# Varying an antibody Fv against a DUF1036 protein

Our target is a DUF1036 domain-containing protein from Streptomycetaceae.

Here is its sequence: MLKFINGYSAKINVMIERLDNGCRPEPWRRTGWWVIEPGGSKVAYGGDLADVNRYWYWFAFATDGRKWSGPFPENVPHSVFDWCPDVASSPSMNIGMRKLDVNGADDKVLRLVQ

And here is our starting Fv, numbered sequentially along each chain: VH: EVQLVQSGAEVKKPGASVKVSCKASGYTYHRNQIHWVRQAPGQGLEWIGGIYPHDEVAYYRRKFQGRVTMTADTSTSTVYMELSSLRSEDTAVYYCARYYLTLDVYIVGLLYWGQGTLVTVSS VL: DVQVTQSPSSLSASVGDRVTITCRSSQSLLSDLGFNFLSWYLHKPGKAPQLLIYDASTRASGVPDRFSGSGSGTDFTLTISSLQPEDFATYYCLQVYSTPSTFGQGTKVEIK

The predicted pose of the binder on its target:
Amino acid sequence: MLKFINGYSAKINVMIERLDNGCRPEPWRRTGWWVIEPGGSKVAYGGDLADVNRYWYWFAFATDGRKWSGPFPENVPHSVFDWCPDVASSPSMNIGMRKLDVNGADDKVLRLVQ
Amino acid sequence: EVQLVQSGAEVKKPGASVKVSCKASGYTYHRNQIHWVRQAPGQGLEWIGGIYPHDEVAYYRRKFQGRVTMTADTSTSTVYMELSSLRSEDTAVYYCARYYLTLDVYIVGLLYWGQGTLVTVSS
Amino acid sequence: DVQVTQSPSSLSASVGDRVTITCRSSQSLLSDLGFNFLSWYLHKPGKAPQLLIYDASTRASGVPDRFSGSGSGTDFTLTISSLQPEDFATYYCLQVYSTPSTFGQGTKVEIK
């Protein structure tokens, strides 16, 4: 299980990227946005994380402009999505993802704070 | 521009291993898989496998499963293909290749190729 | 695994001829978004392969207009409208729909 907790003062939007061998032509599925109210939480993936891959990717931003970003670039839609990176979808938002090393763990909880 | 530069030619005995390197330069998007393709004399092109360097995820054609290992050193932008238990049938030119994937461009086809590495297996 | 089969395995042609090569896939290469994950390559001895066509019909940058790709799903065609001296080579299709990716057997285009 991959769970996000909004420990921040504003609403946050979260996305993930995970390995999915069902995706064509590339095995990388992008899913978002989970909208999380202050003090709330969302489960972004319910299965065992290490069964999927050691490395998971995520990005979040708050309505006040705060970002939880990293050095792994990606292009994502402004609206809700769950799709494989197949050409000619028209994502219009360039982001930098963070890399999560689950290192054999089946569960991870990411608390987003100030 | 994207460029793939491979290690030099190798001569090996049957039963040995070979490790071929492929160094990428120019623009790289972390999701660009490095593919390995070979051509033996008188044969067509044969896909061996591929690696996502930043994820340590590799896929191999079943024929090579158990004899091939692909690894990456992201600090040097280099991937490696190691083929073990070499046989004379493994004599070939080995290529690394990749797509051109950016945030805005998705060319799902092997646009960039290394110069090739001749591996000769002879007793 | 997905297999792709090329036809013919070889052909002889003269400069200026129209050349047609086919590639047939054991299963559909058409994605849910309408893309065909089939690419065509030119290969000459001593040189790296060169991408000609991706997504079944899209010409790669710098590839001359005489090269065109067509087809969808399982049946694909590479056409050279007017063969030039530099076009005598071996041509390959490659499916990139699923792993492992697989090449066709190749089609050798020889001078008549």
């Amino acid at each position: 299980m991959l769970k996000f907790i909004n420990g921040y003062s504003a609403k946050i939007n979260v996305m993930i990227e995970r390995l999915d061998n069902g995706c064509r032509p590339e095995p990388w599925r992008r899913t978002g946005w989970w909208v999380i109210e202050p003090g709330g939480s969302k489960v972004a993936y319910g299965g065992d994380l290490a069964d999927v891959n050691r490395y998971w990717y995520w990005f979040a931003f708050a309505t006040d402009g705060r970002k939880w970003s990293g050095p792994f670039p990606e292009n994502v839609p402004h609206s809700v999505f769950d799709w494989c990176p197949d050409v000619a979808s028209s994502p219009s938002m360039n982001i930098g993802m963070r890399k999560l090393d689950v290192n054999g763990a089946d569960d991870k909880v990411l608390r987003l704070v100030q | 521009e994207v460029q793939l530069v491979q290690s030099g030619a190798e001569v090996k005995k049957p039963g040995a291993s070979v490790k071929v390197s492929c160094k990428a330069s120019g623009y790289t998007y972390h999701r660009n898989q490095i593919h390995w393709v070979r051509q033996a004399p008188g044969q067509g092109l044969e896909w061996i496998g591929g690696i996502y360097p930043h994820d340590e995820v590799a896929y191999y054609r079943r024929k090579f499963q158990g004899r091939v290992t692909m690894t990456a050193d992201t600090s040097t932008s280099t991937v490696y293909m190691e083929l073990s238990s070499l046989r004379s049938e493994d004599t070939a030119v080995y290529y690394c290749a990749r797509y051109y994937l950016t945030l805005d461009v998705y060319i799902v086809g092997l646009l960039y190729w290394g110069q090739g590495t001749l591996v000769t297996v002879s007793s | 695994d997905v297999q792709v089969t090329q036809s013919p395995s070889s052909l002889s042609a003269s400069v200026g001829d129209r050349v047609t090569i086919t590639c047939r896939s054991s299963q559909s290469l058409l994605s849910d978004l309408g893309f065909n994950f089939l690419s065509w390559y030119l290969h000459k001895p001593g040189k790296a392969p060169q991408l000609l066509i991706y997504d079944a019909s899209t010409r790669a940058s710098g590839v001359p207009d005489r090269f065109s790709g067509s087809g969808s799903g399982t049946d694909f065609t590479l056409t050279i409208s007017s063969l030039q001296p530099e076009d005598f080579a071996t041509y390959y299709c490659l499916q990139v729909y699923s792993t492992p990716s697989t090449f066709g057997q190749g089609t050798k285009v020889e001078i008549k």

Every structure and outcome we discuss is predicted rather than measured, so real binding may differ.

## 1. Heavy-chain Y52→P

We begin at heavy-chain Y52, which hydrogen-bonds to target E26 and rests against target P27 and W28. The Y52→P change greatly decreases predicted affinity relative to the starting design, our baseline. This candidate cannot be placed reliably, but proline plausibly suffers from lacking both the aromatic ring and the hydroxyl.

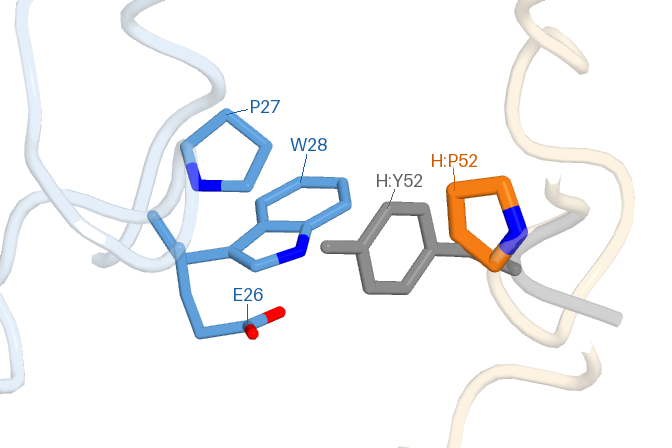
Heavy-chain Y52→P is overlaid on the baseline pose near target E26, P27 and W28, with the old side chain gray, the new one orange and target residues blue. Only one of the repeated predictions is pictured each time, with dashes for its possible hydrogen bonds; the text goes by what most predictions agree on, which may be fewer bonds.

## 2. Heavy-chain Y29→F

Heavy-chain Y29 lies against target P73 and hydrogen-bonds to target E74. We modify the binder through Y29→F, and its predicted affinity falls sharply. No dependable pose emerges, but since only the hydroxyl is removed, that hydrogen bond probably matters.

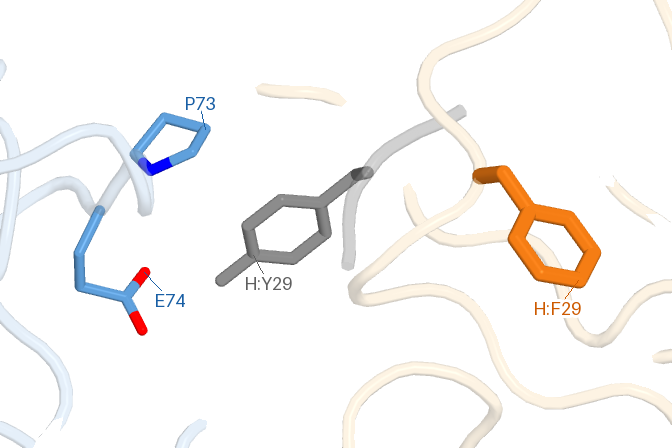
Heavy-chain Y29→F is overlaid on the baseline pose near target P73 and E74.

## 3. Heavy-chain Y52→N

Now asparagine replaces the heavy-chain tyrosine that meets target E26, P27 and W28. Y52→N: a much worse predicted binder. Its placement is uncertain. Asparagine can hydrogen-bond, but presumably lacks tyrosine's reach and broad face.

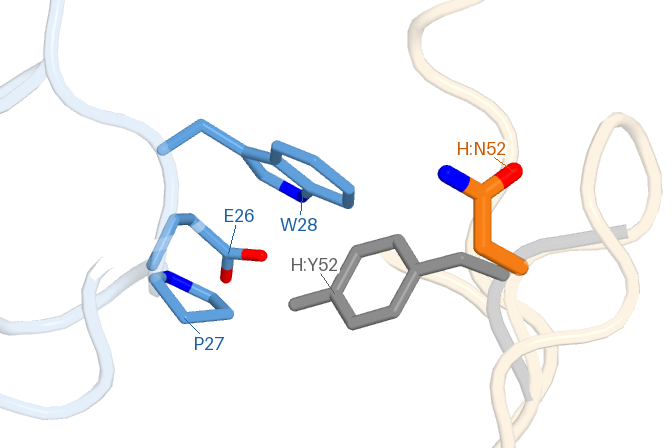
Heavy-chain Y52→N is overlaid on the baseline pose near target E26, P27 and W28.

## 4. Heavy-chain R31→V and Y59→L

Heavy-chain R31 forms a salt bridge with target E17 and touches target W28 and Y57. Heavy-chain Y59 hydrogen-bonds to target N21 and leans on target P27. Together, R31→V and Y59→L greatly decrease expected affinity. There is no trustworthy pose, but neither aliphatic replacement can make those polar interactions, so either could be responsible.

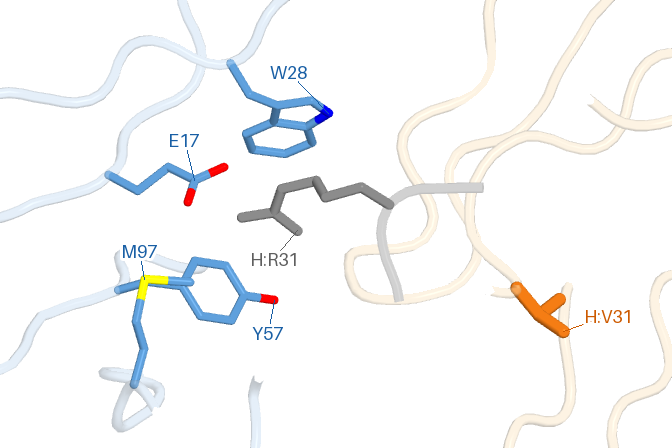
Heavy-chain R31→V is overlaid on the baseline pose near target E17, W28 and Y57.

## 5. Heavy-chain Q33→K and V57→L

Heavy-chain Q33 just grazes target E26, while heavy-chain V57 sits against target L19. The binder changes through Q33→K and V57→L, and its predicted affinity rises greatly. This becomes our baseline.

Both positions keep their partners. Heavy-chain D55 gains contact with target Y55, while heavy-chain Y59 loses its packing against target N21 and P27. Lysine may complement the nearby glutamate, and leucine may fill the hydrophobic spot better, but we cannot separate their effects.

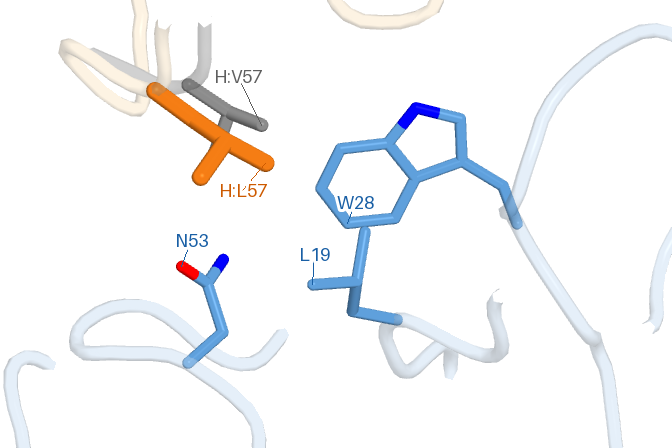
Heavy-chain V57→L appears with target L19, W28 and N53.

## 6. Heavy-chain H30→R and R31→N

In this baseline, heavy-chain H30 touches target W28 and Y57. Heavy-chain R31 pairs with target E17 and E74 and touches target W28, close to the like-charged target R30. H30→R with R31→N: a worse predicted binder.

The new arginine takes over the bridge to target E17, while the asparagine retains only target W28. The missing bridge to target E74 may contribute, as may the lost hydrogen bond from heavy-chain D55 to target N53.

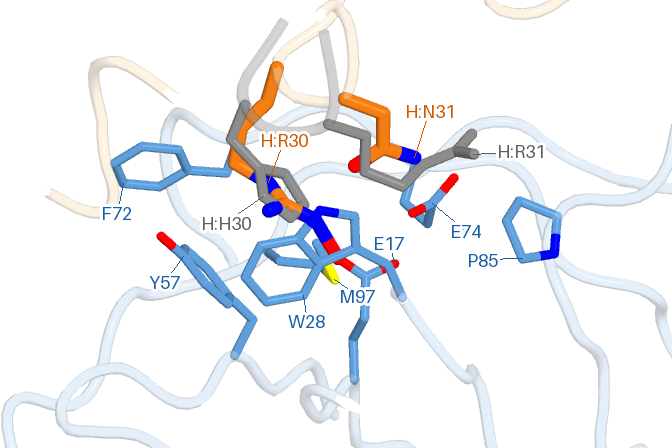
Heavy-chain H30→R and R31→N appear with target E17, W28, Y57, F72 and E74.

## 7. Heavy-chain H30→V and L103→R

Heavy-chain H30 again starts against target W28 and Y57, and heavy-chain L103 covers target P73, E74 and N94. The H30→V and L103→R changes sharply decrease modelled affinity. Valine meets target F72 instead, and arginine keeps only target N94, making no salt bridge. Lost packing at either position could explain the drop.

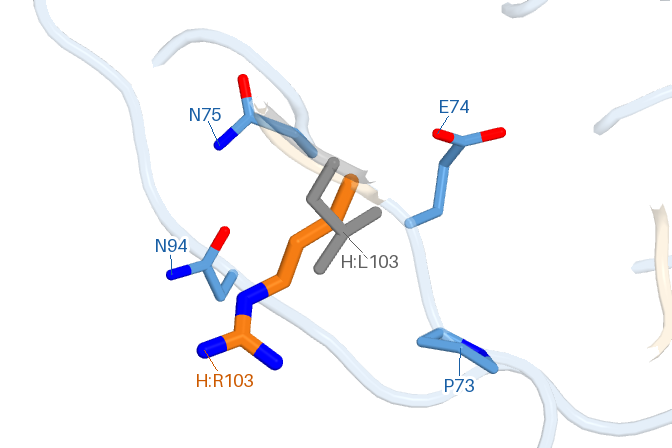
Heavy-chain L103→R is shown beside target P73, E74, N75 and N94.

## 8. Heavy-chain H30→E and H54→K

Next come two heavy-chain histidines: H30, beside target W28 and Y57, and H54, which touches target F72 and makes a backbone hydrogen bond with target K99. With H30→E and H54→K, predicted affinity falls steeply.

Lysine preserves both contacts, whereas glutamate merely brushes target P71 and P73, and hydrogen bonds gained elsewhere do not compensate. We might suspect the glutamate, given the target's nearby acids, but it is never tested alone.

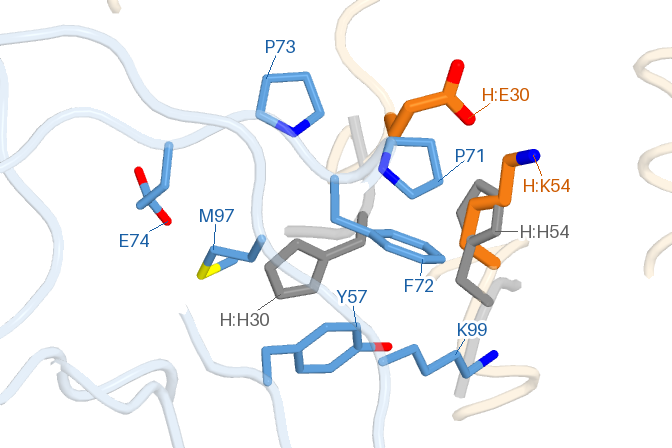
Heavy-chain H30→E and H54→K appear with target Y57, P71, F72, P73 and K99.

## 9. Heavy-chain Y52→M

We return to heavy-chain Y52 and its target partners E26, P27 and W28. Y52→M: a far worse binder in the prediction. Methionine touches all three, but the hydrogen bond disappears, as do those from heavy-chain D55 to target N53 and heavy-chain Y59 to target N21. Hydrophobic contact alone seems insufficient here.

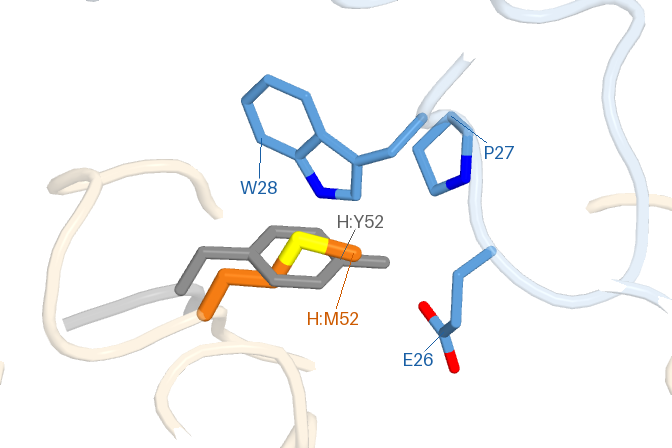
Heavy-chain Y52→M is shown beside target E26, P27 and W28.

## 10. Light-chain S31→N

Let's cross to light-chain S31, which hydrogen-bonds to target D86. The S31→N change leaves predicted affinity essentially unaltered. Asparagine gives up that bond and only skims target R24, suggesting that the bond contributes little. The baseline keeps its serine.

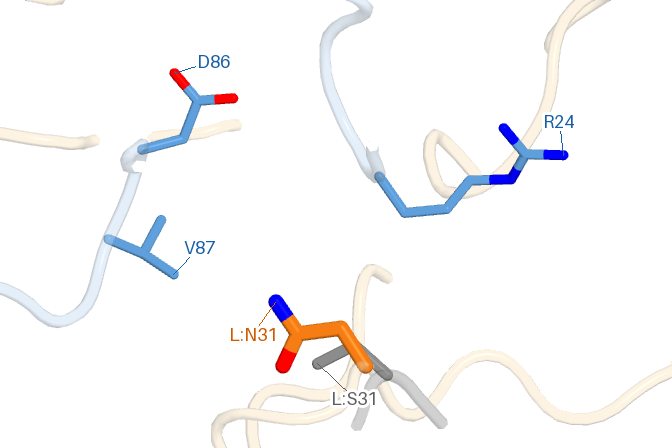
Light-chain S31→N appears with target R24, D86 and V87.

## 11. Heavy-chain Y59→F and light-chain L33→E

Heavy-chain Y59 hydrogen-bonds to target N21, and light-chain L33 rests on target D86 and V87. We modify the binder through Y59→F and L33→E, and its expected affinity holds about steady. Phenylalanine scarcely reaches target N21, and glutamate finds no lasting partner. Both original interactions look dispensable, though neither mutation is carried forward.

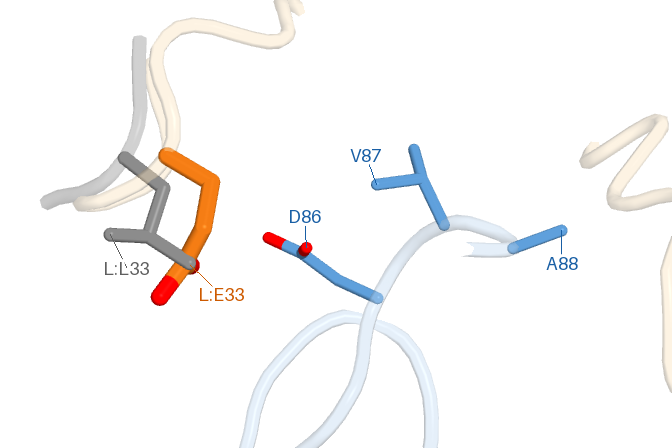
Light-chain L33→E is shown beside target D86, V87 and A88.

## 12. Heavy-chain D55→I

Heavy-chain D55 nestles among target W28, Y55 and Y57, hydrogen-bonding to target N53 and Y57. D55→I: a much worse predicted binder. We have no reliable structure to inspect, but branched, nonpolar isoleucine cannot replace a carboxylate's hydrogen bonds, which is a likely cause.

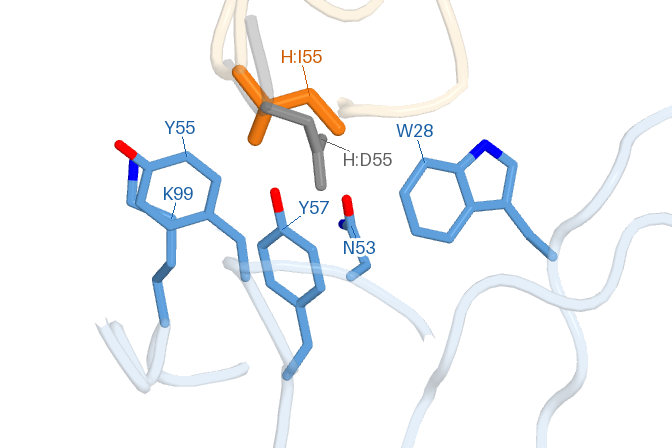
Heavy-chain D55→I appears with target W28, N53, Y55 and Y57.

## 13. Heavy-chain Y52→M and light-chain S31→R

This candidate replaces the heavy-chain tyrosine at target E26, P27 and W28, along with the light-chain serine bonded to target D86. The Y52→M and S31→R changes greatly decrease computed affinity, leaving the pose uncertain. Methionine alone already does comparable harm, so we learn little about the arginine.

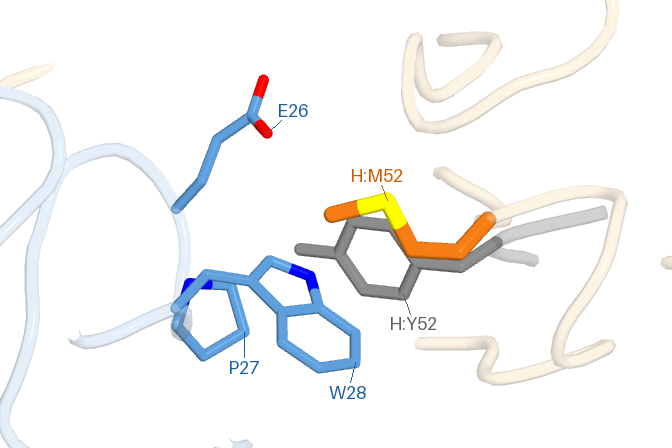
Heavy-chain Y52→M is drawn with target E26, P27 and W28.

## 14. Heavy-chain V108→Y

In CDR-H3, heavy-chain V108 contacts target P25. The binder changes through V108→Y, and its predicted affinity rises. Tyrosine spans both target P25 and E26, so broader coverage of this loop probably outweighs the packing lost elsewhere, at target Y55 and D86. We take this candidate as the baseline.

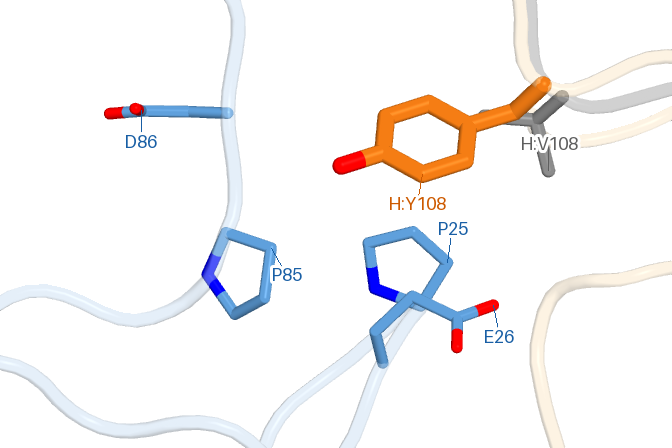
Heavy-chain V108→Y appears with target P25, E26, P85 and D86.

## 15. Light-chain F35→K

In CDR-L1, light-chain F35 leans against target V87. F35→K: a better predicted binder, and our new baseline.

The contacts do not readily explain this. Lysine has no stable partner, and heavy-chain Y106 loses target V87, although heavy-chain D55 regains target Y55. Longer-range attraction to target D86 is one possibility.

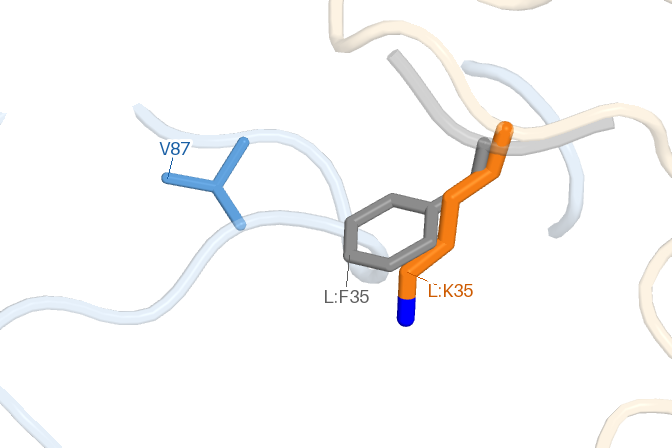
Light-chain F35→K is shown beside target V87.

## 16. Heavy-chain Y52→K and light-chain Y97→W

Heavy-chain Y52 still engages target E26, P27 and W28, while light-chain Y97 lies along target R24. The Y52→K and Y97→W changes sharply decrease predicted affinity, so the baseline stands.

Tryptophan keeps target R24 and adds a backbone hydrogen bond to it. Lysine retains only target W28, forming no salt bridge with target E26. Given the earlier substitutions, losing heavy-chain Y52 is the likelier cause.

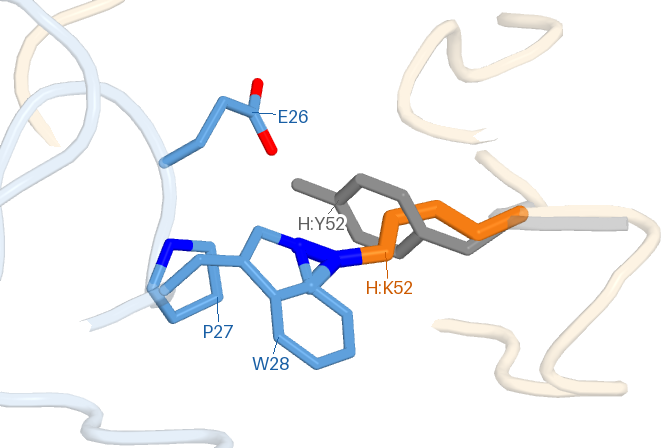
Heavy-chain Y52→K appears with target E26, P27 and W28.

## What this target wants from a binder

The best design overall is candidate 15, which carries heavy-chain Q33→K, V57→L and V108→Y with light-chain F35→K. It is predicted to bind far better than the start, and its interface is modelled with confidence.

Here is its sequence: VH: EVQLVQSGAEVKKPGASVKVSCKASGYTYHRNKIHWVRQAPGQGLEWIGGIYPHDELAYYRRKFQGRVTMTADTSTSTVYMELSSLRSEDTAVYYCARYYLTLDVYIYGLLYWGQGTLVTVSS VL: DVQVTQSPSSLSASVGDRVTITCRSSQSLLSDLGKNFLSWYLHKPGKAPQLLIYDASTRASGVPDRFSGSGSGTDFTLTISSLQPEDFATYYCLQVYSTPSTFGQGTKVEIK

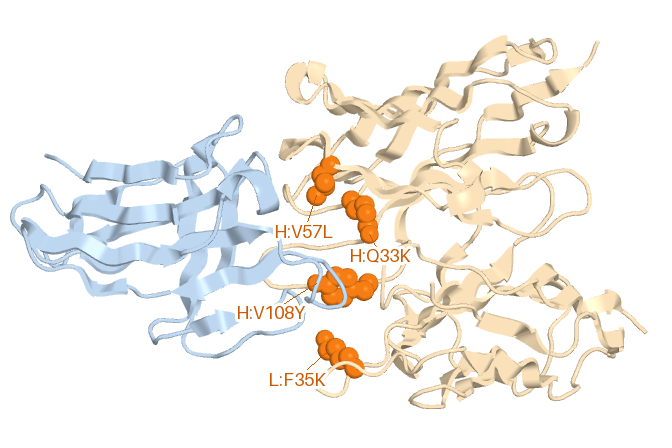
The whole final complex shows the target in pale blue and the binder in pale orange, with side chains that differ from the start as orange spheres.

So what should we take away? The predictions favor a heavy-chain core that combines packing with hydrogen bonds: tyrosine at 52 for target E26, P27 and W28, tyrosine at 29 for target P73 and E74, and aspartate at 55 for target N53 and Y57.

Around that core, they favor tyrosine at heavy-chain 108, over target P25 and E26. They also favor heavy-chain K33 and L57 as a pair, with the lysine forming a salt bridge to target E26 in the final model and the leucine meeting target L19. Heavy-chain H30, R31 and L103 look worth keeping, though that evidence comes from paired mutations.

Heavy-chain 59 and light-chain 31 and 33 appear more forgiving, and light-chain 35 does better with lysine than phenylalanine. Above all, the predictions argue against removing the core's hydrogen-bonding groups, or assuming that a charge complementary to the target can replace a well-fitted side chain.